# Mutating a nanobody against a Brevibacterium IrrE-like protein

The target is the IrrE N-terminal-like domain-containing protein from Brevibacterium: MHHPWRELRERGDGVVLHFTRFNDTRVAATNGNNAIWLDQDLLQVERRCAIQHEQAHIDLGHTNCDDPREEQAARRLTAQKLIHWDALVDVFKWAHTAFEAADELWVTPEVLEDRLRFLLPHEKGLLRLIGASRHA

The starting binder is this nanobody, numbered sequentially: QVQLVESGGGLVQAGGSLRLSCGASGTSISGKTMGWYRQASGKQRELVASITSGGNTNYADSVKGRFTISRDNAKNTVYLQMNSLKPEDTAVYYCKARQYRGMSLYIYWGQGTQVTVSS

The two are predicted to dock like this:
């Protein structure tokens, strides 16, 4: 299982995680360089996903601009790192609900949705076949 | 400044229907993932349904086929159509908005609306 905290600790580039209480509705943030801030009251699965997402911004060299393309790229990288292909295939064989799948993968439903959105055409085809065989 | 206000809850008999509304003020729901969560007494809050800014939906299996999430960006409102209600659906229902923007994650919650399904 992928561990965003372990990845963060092992980076070697000096990125520091800070637990904080934001004075607005933010619950996670990065400066795109050397710091990640998290709300200390964030639910564990949300923290796991948020840490990976903010690391994705740093890894991709994103600036603090409100650029939808940067957010889409960070979402893609996050979902791919948190949900390896083999784990996704396995969950499609056995999970009965999308919620069960996301819970088993230890991700938010939004991260699972991102993973499915960014599948290659042949990956989409394989998952449809698995889904069809389960309903037959 | 940002407020999500749920409405449409109430008491309904099993097999009945309700439509919940979540009106947003102080921000646009455009560009945000919207969701409905519920919390039954003594239990953890759970996701019921979500809808992305692009209209992609996700449902808890316990409600799939019975509940439908939709959004109307022009009215700044998200809906949850709940059909074939069961006593197990009794909970406080919360609207949630979630947005990654400017390398930050924002979460907004409504105050909740009670849904009670009697047998």
């Amino acid at each position: 299982m992928h561990h965003p905290w372990r990845e963060l600790r092992e980076r070697g580039d000096g990125v520091v995680l800070h637990f904080t209480r934001f004075n607005d509705t933010r619950v996670a943030a990065t400066n795109g360089n050397n710091a990640i801030w998290l709300d200390q009251d964030l639910l564990q699965v949300e923290r796991r996903c948020a840490i990976q997402h903010e690391q994705a911004h740093i890894d991709l060299g994103h600036t603090n601009c409100d650029d939808p393309r940067e957010e889409q790229a960070a979402r893609r990288l996050t979902a791919q790192k948190l949900i390896h292909w083999d784990a996704l295939v396995d969950v499609f064989k056995w999970a009965h609900t999308a919620f069960e799948a996301a819970d088993e993968l230890w991700v938010t439903p939004e991260v699972l949705e991102d993973r499915l959105r960014f599948l290659l055409p042949h990956e989409k085809g394989l998952l449809r076949l698995i889904g069809a065989s389960r309903h037959a | 400044q940002v407020q999500l206000v749920e409405s449409g809850g109430g008491l309904v008999q099993a097999g009945g229907s309700l439509r919940l509304s979540c009106g947003a003020s102080g921000t646009s729901i455009s560009g945000k993932t919207m969701g409905w969560y519920r919390q039954a007494s003594g239990k953890q809050r759970e996701l019921v349904a979500s809808i992305t800014s692009g209209g992609n939906t996700n449902y808890a299996d316990s409600v799939k086929g019975r509940f439908t999430i939709s959004r109307d960006n022009a009215k700044n409102t998200v809906y949850l159509q709940m059909n074939s209600l069961k006593p197990e659906d009794t909970a406080v229902y919360y609207c949630k908005a979630r947005q990654y923007r400017g390398m930050s994650l924002y979460i907004y919650w409504g105050q909740g609306t009670q849904v009670t399904v009697s047998s």

All structures and binding effects here are computed, not measured, and could be mistaken.

## 1. M103A

Q: In the binder's CDR3, M103 makes a backbone hydrogen bond with target T30 and contacts T30, G32, H57, H62, T63 and N64. What does alanine do?

A: Predicted binding is much weaker, and the mutant has no reliable pose. Methionine probably fills a pocket that a methyl group leaves empty.

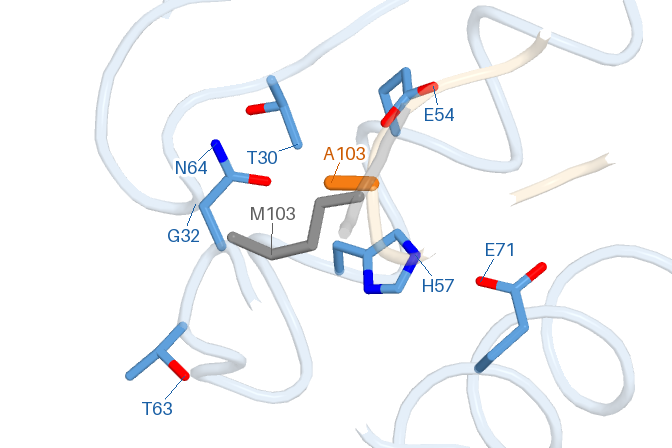
M103A near target T30, H57 and T63, with the old side chain gray, the new one orange and target residues blue. Here and below, any dashes link polar atoms that lie close in one sampled model; the text goes by what most predictions agree on, which may be fewer bonds.

## 2. R98L

Q: Binder R98, also in CDR3, forms a salt bridge with target E46 and rests against E110. How does leucine compare?

A: It is inferior by the score, with uncertain placement. Losing a positive charge between two glutamates is the likely cost.

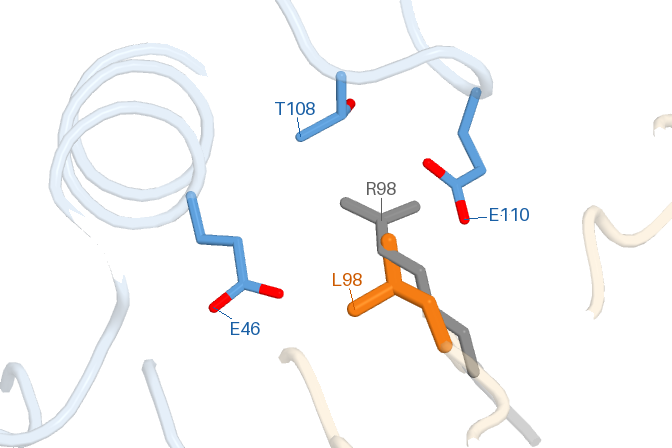
R98L with target E46, T108 and E110.

## 3. N58E

Q: N58 in the binder's CDR2 lies against target F99. What happens with glutamate?

A: The modelled interaction gets weaker. E58 still touches F99, so contacts do not explain the drop, though an added negative charge may suit this acidic surface poorly.

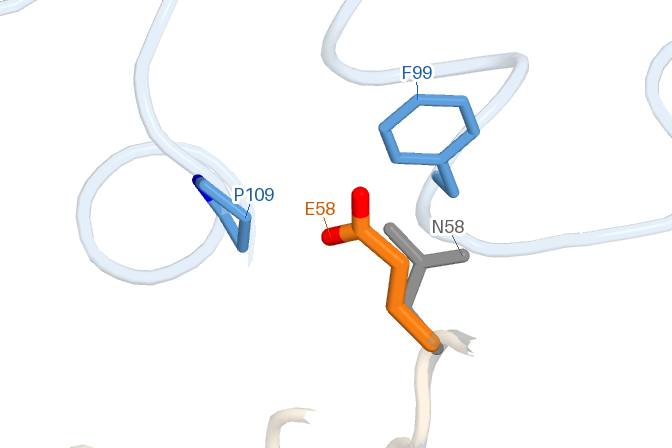
N58E near target F99 and P109, with the old binder laid onto the new pose.

## 4. T52Y

Q: Binder T52, in CDR2, contacts target E113. What comes of a much larger tyrosine?

A: Predicted binding is weaker, even though Y52 reaches target P109 and E110 as well as E113. The ring may fit less comfortably than compact threonine.

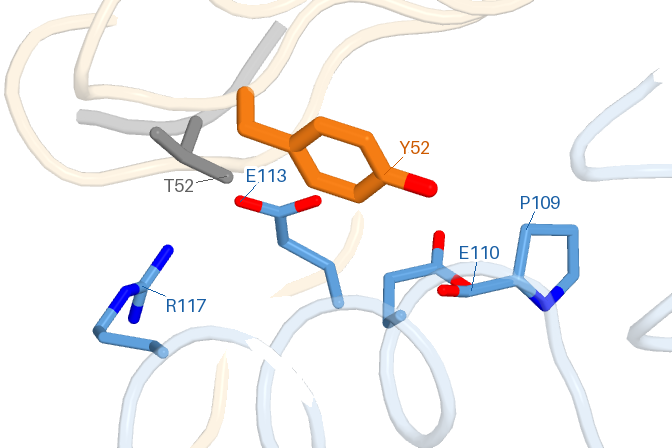
T52Y with target P109, E110 and E113.

## 5. T33R

Q: T33 in the binder's CDR1 sits against target E110. How does arginine fare beside that glutamate?

A: The mutant is far inferior by the score and finds no dependable pose. The charges are complementary, but there may be too little room for such a long side chain.

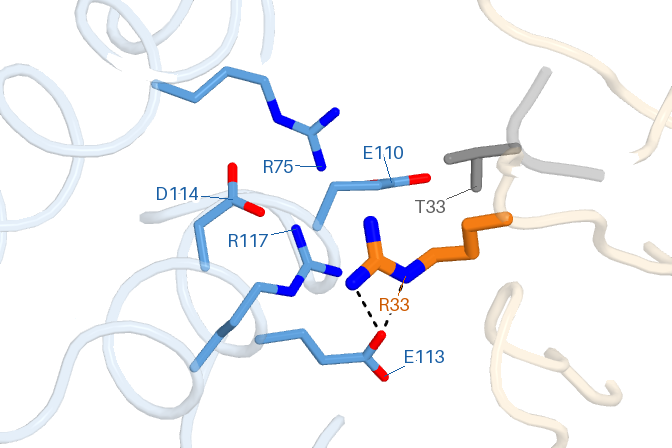
T33R near target E110, E113 and D114.

## 6. Y59R/S104T

Q: Binder Y59, in CDR2, only grazes target F99, while S104, in CDR3, contacts target R26 and A29. What follows from changing both?

A: The modelled interaction gets weaker, and the pose becomes uncertain. Either mutation could be responsible, so the starting design remains the baseline.

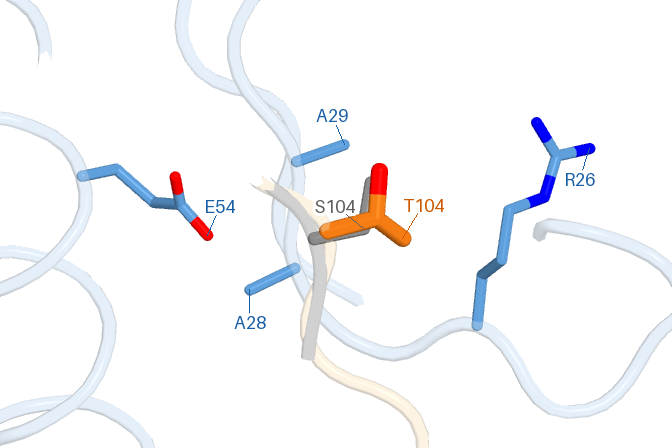
S104T with target R26, A28 and A29.

## 7. R98K

Q: Binder R98 pairs with target E46 and touches E110. Does lysine, with the same charge, behave differently?

A: Yes, predicted binding is stronger, and this mutant becomes the baseline. K98 forms salt bridges with both glutamates, suggesting that its smaller charged tip fits better between them. Binder K96 gives up its bridge to E46, while binder L105 gains contact with E46 and binder G54 makes a backbone hydrogen bond to target E113.

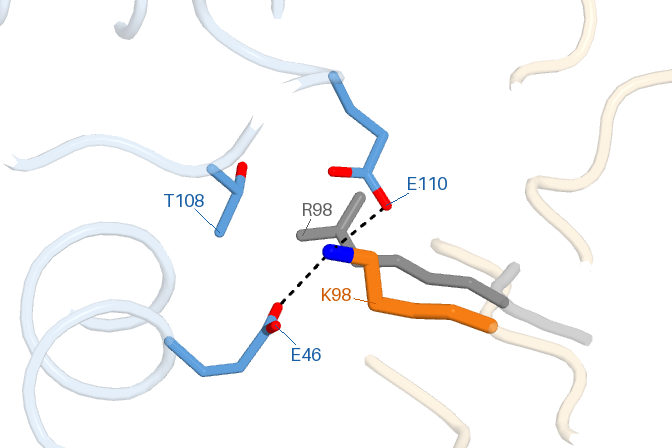
R98K with target E46, T108 and E110.

## 8. L105S/Y106L

Q: In CDR3, binder L105 makes backbone hydrogen bonds with target V27 and A28, touching both and E46. Binder Y106 lies against target T25 and R26. What if both shrink?

A: Predicted binding is much weaker, with no trustworthy pose. These side chains probably help seat the loop along the target's strand, but their separate shares are unknown.

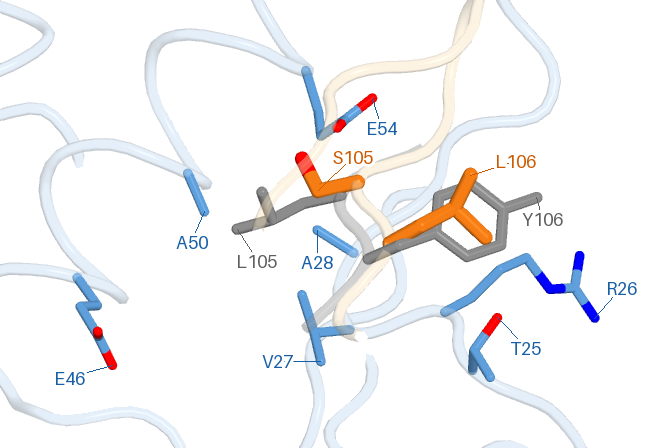
L105S/Y106L near target T25, R26, V27, A28 and E46.

## 9. Y100W

Q: Binder Y100, in CDR3, leans on target H53. What does tryptophan change?

A: The modelled interaction gets stronger, and Y100W joins R98K in the baseline. W100 touches target A50, H53 and E54, so its broader ring probably covers this helix face more fully. Binder M103 also picks up contact with target T63.

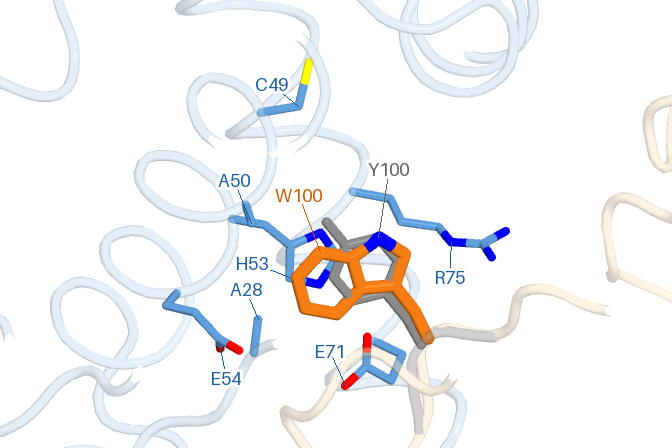
Y100W with target A50, H53 and E54.

## 10. K98D

Q: Binder K98 bridges target E46 and E110. What is the effect of aspartate?

A: The mutant is far inferior by the score. D98 makes no lasting target contact, as expected of a short acid facing two others. Binder K96 regains its bridge to E46, but hydrogen bonds from binder N56 to target E113 and from binder M103 to target E71 disappear.

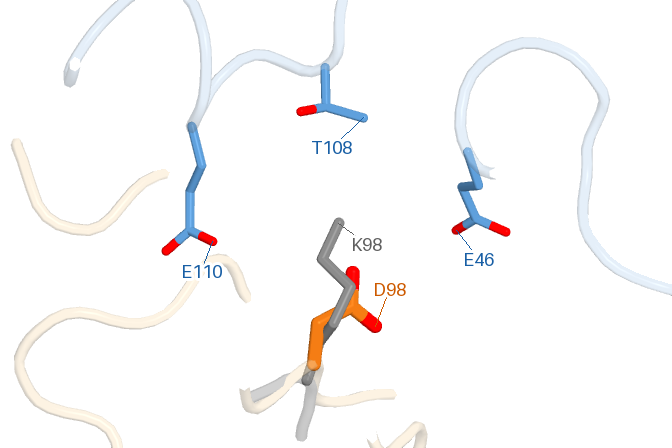
K98D with target E46, T108 and E110.

## 11. I107V

Q: Binder I107, in CDR3, makes a backbone hydrogen bond with target T25 and touches V27. Does removing one carbon matter?

A: Predicted binding is about the same, and the baseline keeps isoleucine. V107 preserves both interactions, although binder K98 and L105 lose some contact with target E46. Either branched, nonpolar side chain seems adequate.

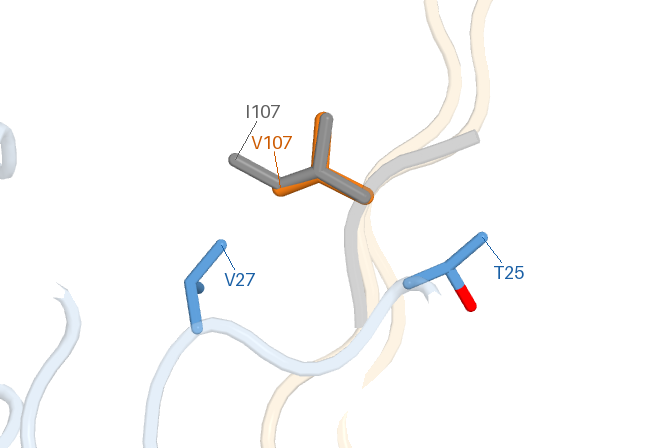
I107V with target T25 and V27.

## 12. Y106D

Q: The ring of binder Y106 rests on target T25 and R26. How does aspartate do next to that arginine?

A: The modelled interaction gets much weaker, and no convincing pose emerges. A possible charge pair apparently cannot replace the ring's broad surface.

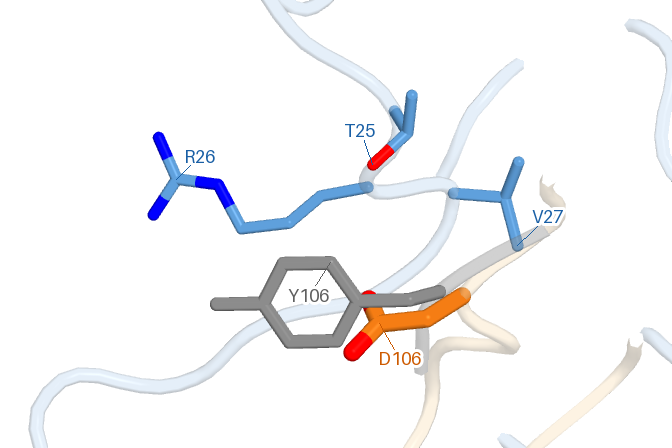
Y106D near target T25, R26 and V27, with the mutant laid onto the earlier design's pose.

## 13. S28T/N58R

Q: Binder S28, in CDR1, has no stable target contact, and binder N58 touches target F99. How do threonine and arginine perform together?

A: The pair is superior by the score, and both enter the baseline. R58 keeps the F99 contact, hydrogen-bonds to that residue's backbone and forms a salt bridge with target D103. Binder S50 now touches F99, and binder N56 trades its hydrogen bond with target E113 for one with the backbone of target A98. T28 stays off the interface, so R58 is the likelier cause, though neither mutation is tested alone.

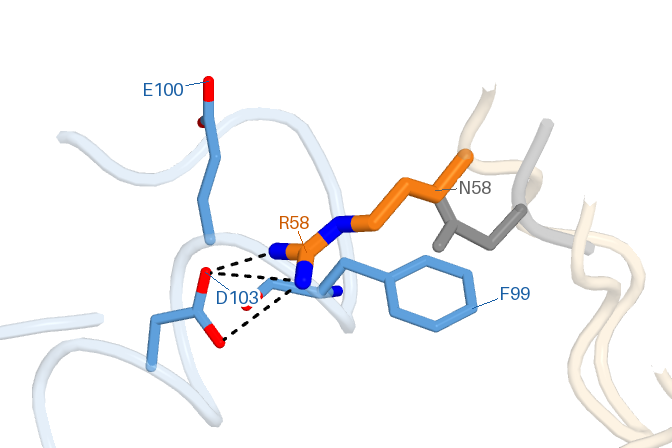
N58R with target F99, E100 and D103.

## 14. T52N

Q: In this baseline, binder T52 touches target F99 and hydrogen-bonds to E113. What about asparagine, another small polar residue?

A: Predicted binding is much weaker. N52 keeps the E113 bond but loses F99. Binder S50 also leaves F99, and binder S53 and N56 lose hydrogen bonds, while new contacts form elsewhere. Given the tyrosine result too, threonine's compact, branched shape probably helps position CDR2.

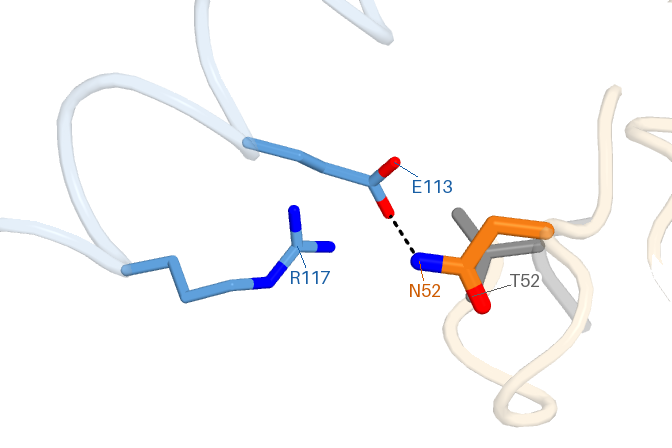
T52N near target E113 and R117, with the old binder laid onto the new pose.

## 15. K98E

Q: Binder K98 still pairs with target E46 and E110. How does glutamate, longer than aspartate, compare with lysine?

A: It is far inferior by the score. E98 sits close to both target glutamates and presumably repels them. Binder N56 and R58 also lose their hydrogen bonds to the target backbone.

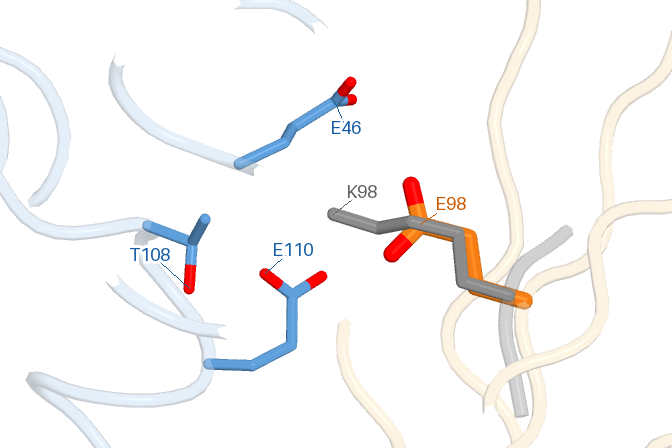
K98E with target E46, T108 and E110.

## 16. M103R

Q: Binder M103 bonds to the backbone of target T30 and nestles among T30, G32, H57, H62 and T63. What does similarly long arginine do?

A: The modelled interaction gets weaker. R103 adds hydrogen bonds to the backbone of target T30, T63 and N64 but loses G32, and binder S50 and N56 lose contacts. The new bonds may not repay the cost of burying a charge. With alanine's result, this suggests a pocket suited to a long, uncharged side chain.

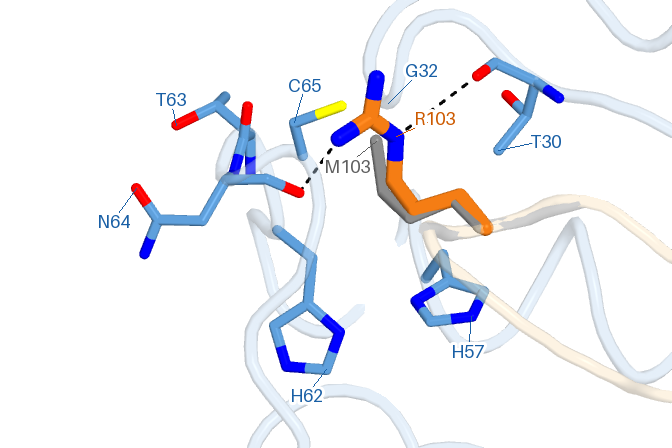
M103R with target T30, H57, H62, T63 and N64.

## What this target wants from a binder

The best design carries S28T/N58R/R98K/Y100W. Its predicted binding is much stronger than the starting design's, with a confidently modelled interface.

Its sequence is: QVQLVESGGGLVQAGGSLRLSCGASGTTISGKTMGWYRQASGKQRELVASITSGGNTRYADSVKGRFTISRDNAKNTVYLQMNSLKPEDTAVYYCKAKQWRGMSLYIYWGQGTQVTVSS

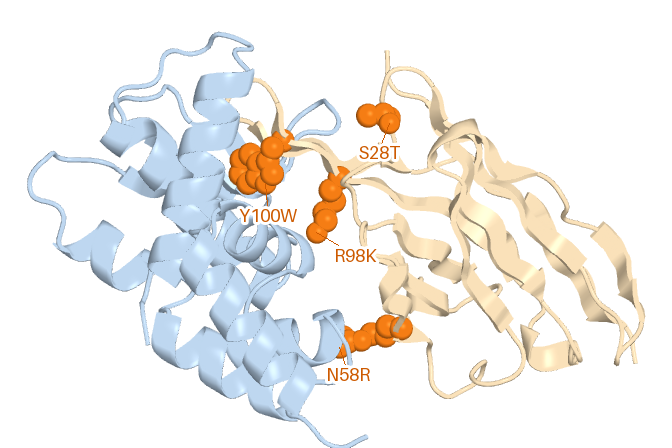
The final complex, with the target pale blue, the binder pale orange and the side chains of S28T/N58R/R98K/Y100W as orange spheres.

The predictions favor a CDR3 that runs along target residues 25 to 30, held by backbone hydrogen bonds from binder positions 103, 105 and 107. They favor methionine in the pocket at 103, tyrosine at 106 and isoleucine or valine at 107, with L105 best left in place. At binder position 100, tryptophan's broad ring suits the helix around target H53.

Positive charge is favored at particular sites: lysine at binder position 98, between target E46 and E110, and probably arginine at 58, beside target F99 and D103. Compact threonines are preferred at binder positions 33 and 52, facing target E110 and E113.

The predictions argue against acids at binder positions 58, 98 and 106, bulky side chains at 33 and 52, asparagine at 52, leucine at 98, and alanine or arginine at 103. As T52Y and M103R show, extra contacts or hydrogen bonds alone do not ensure stronger predicted binding.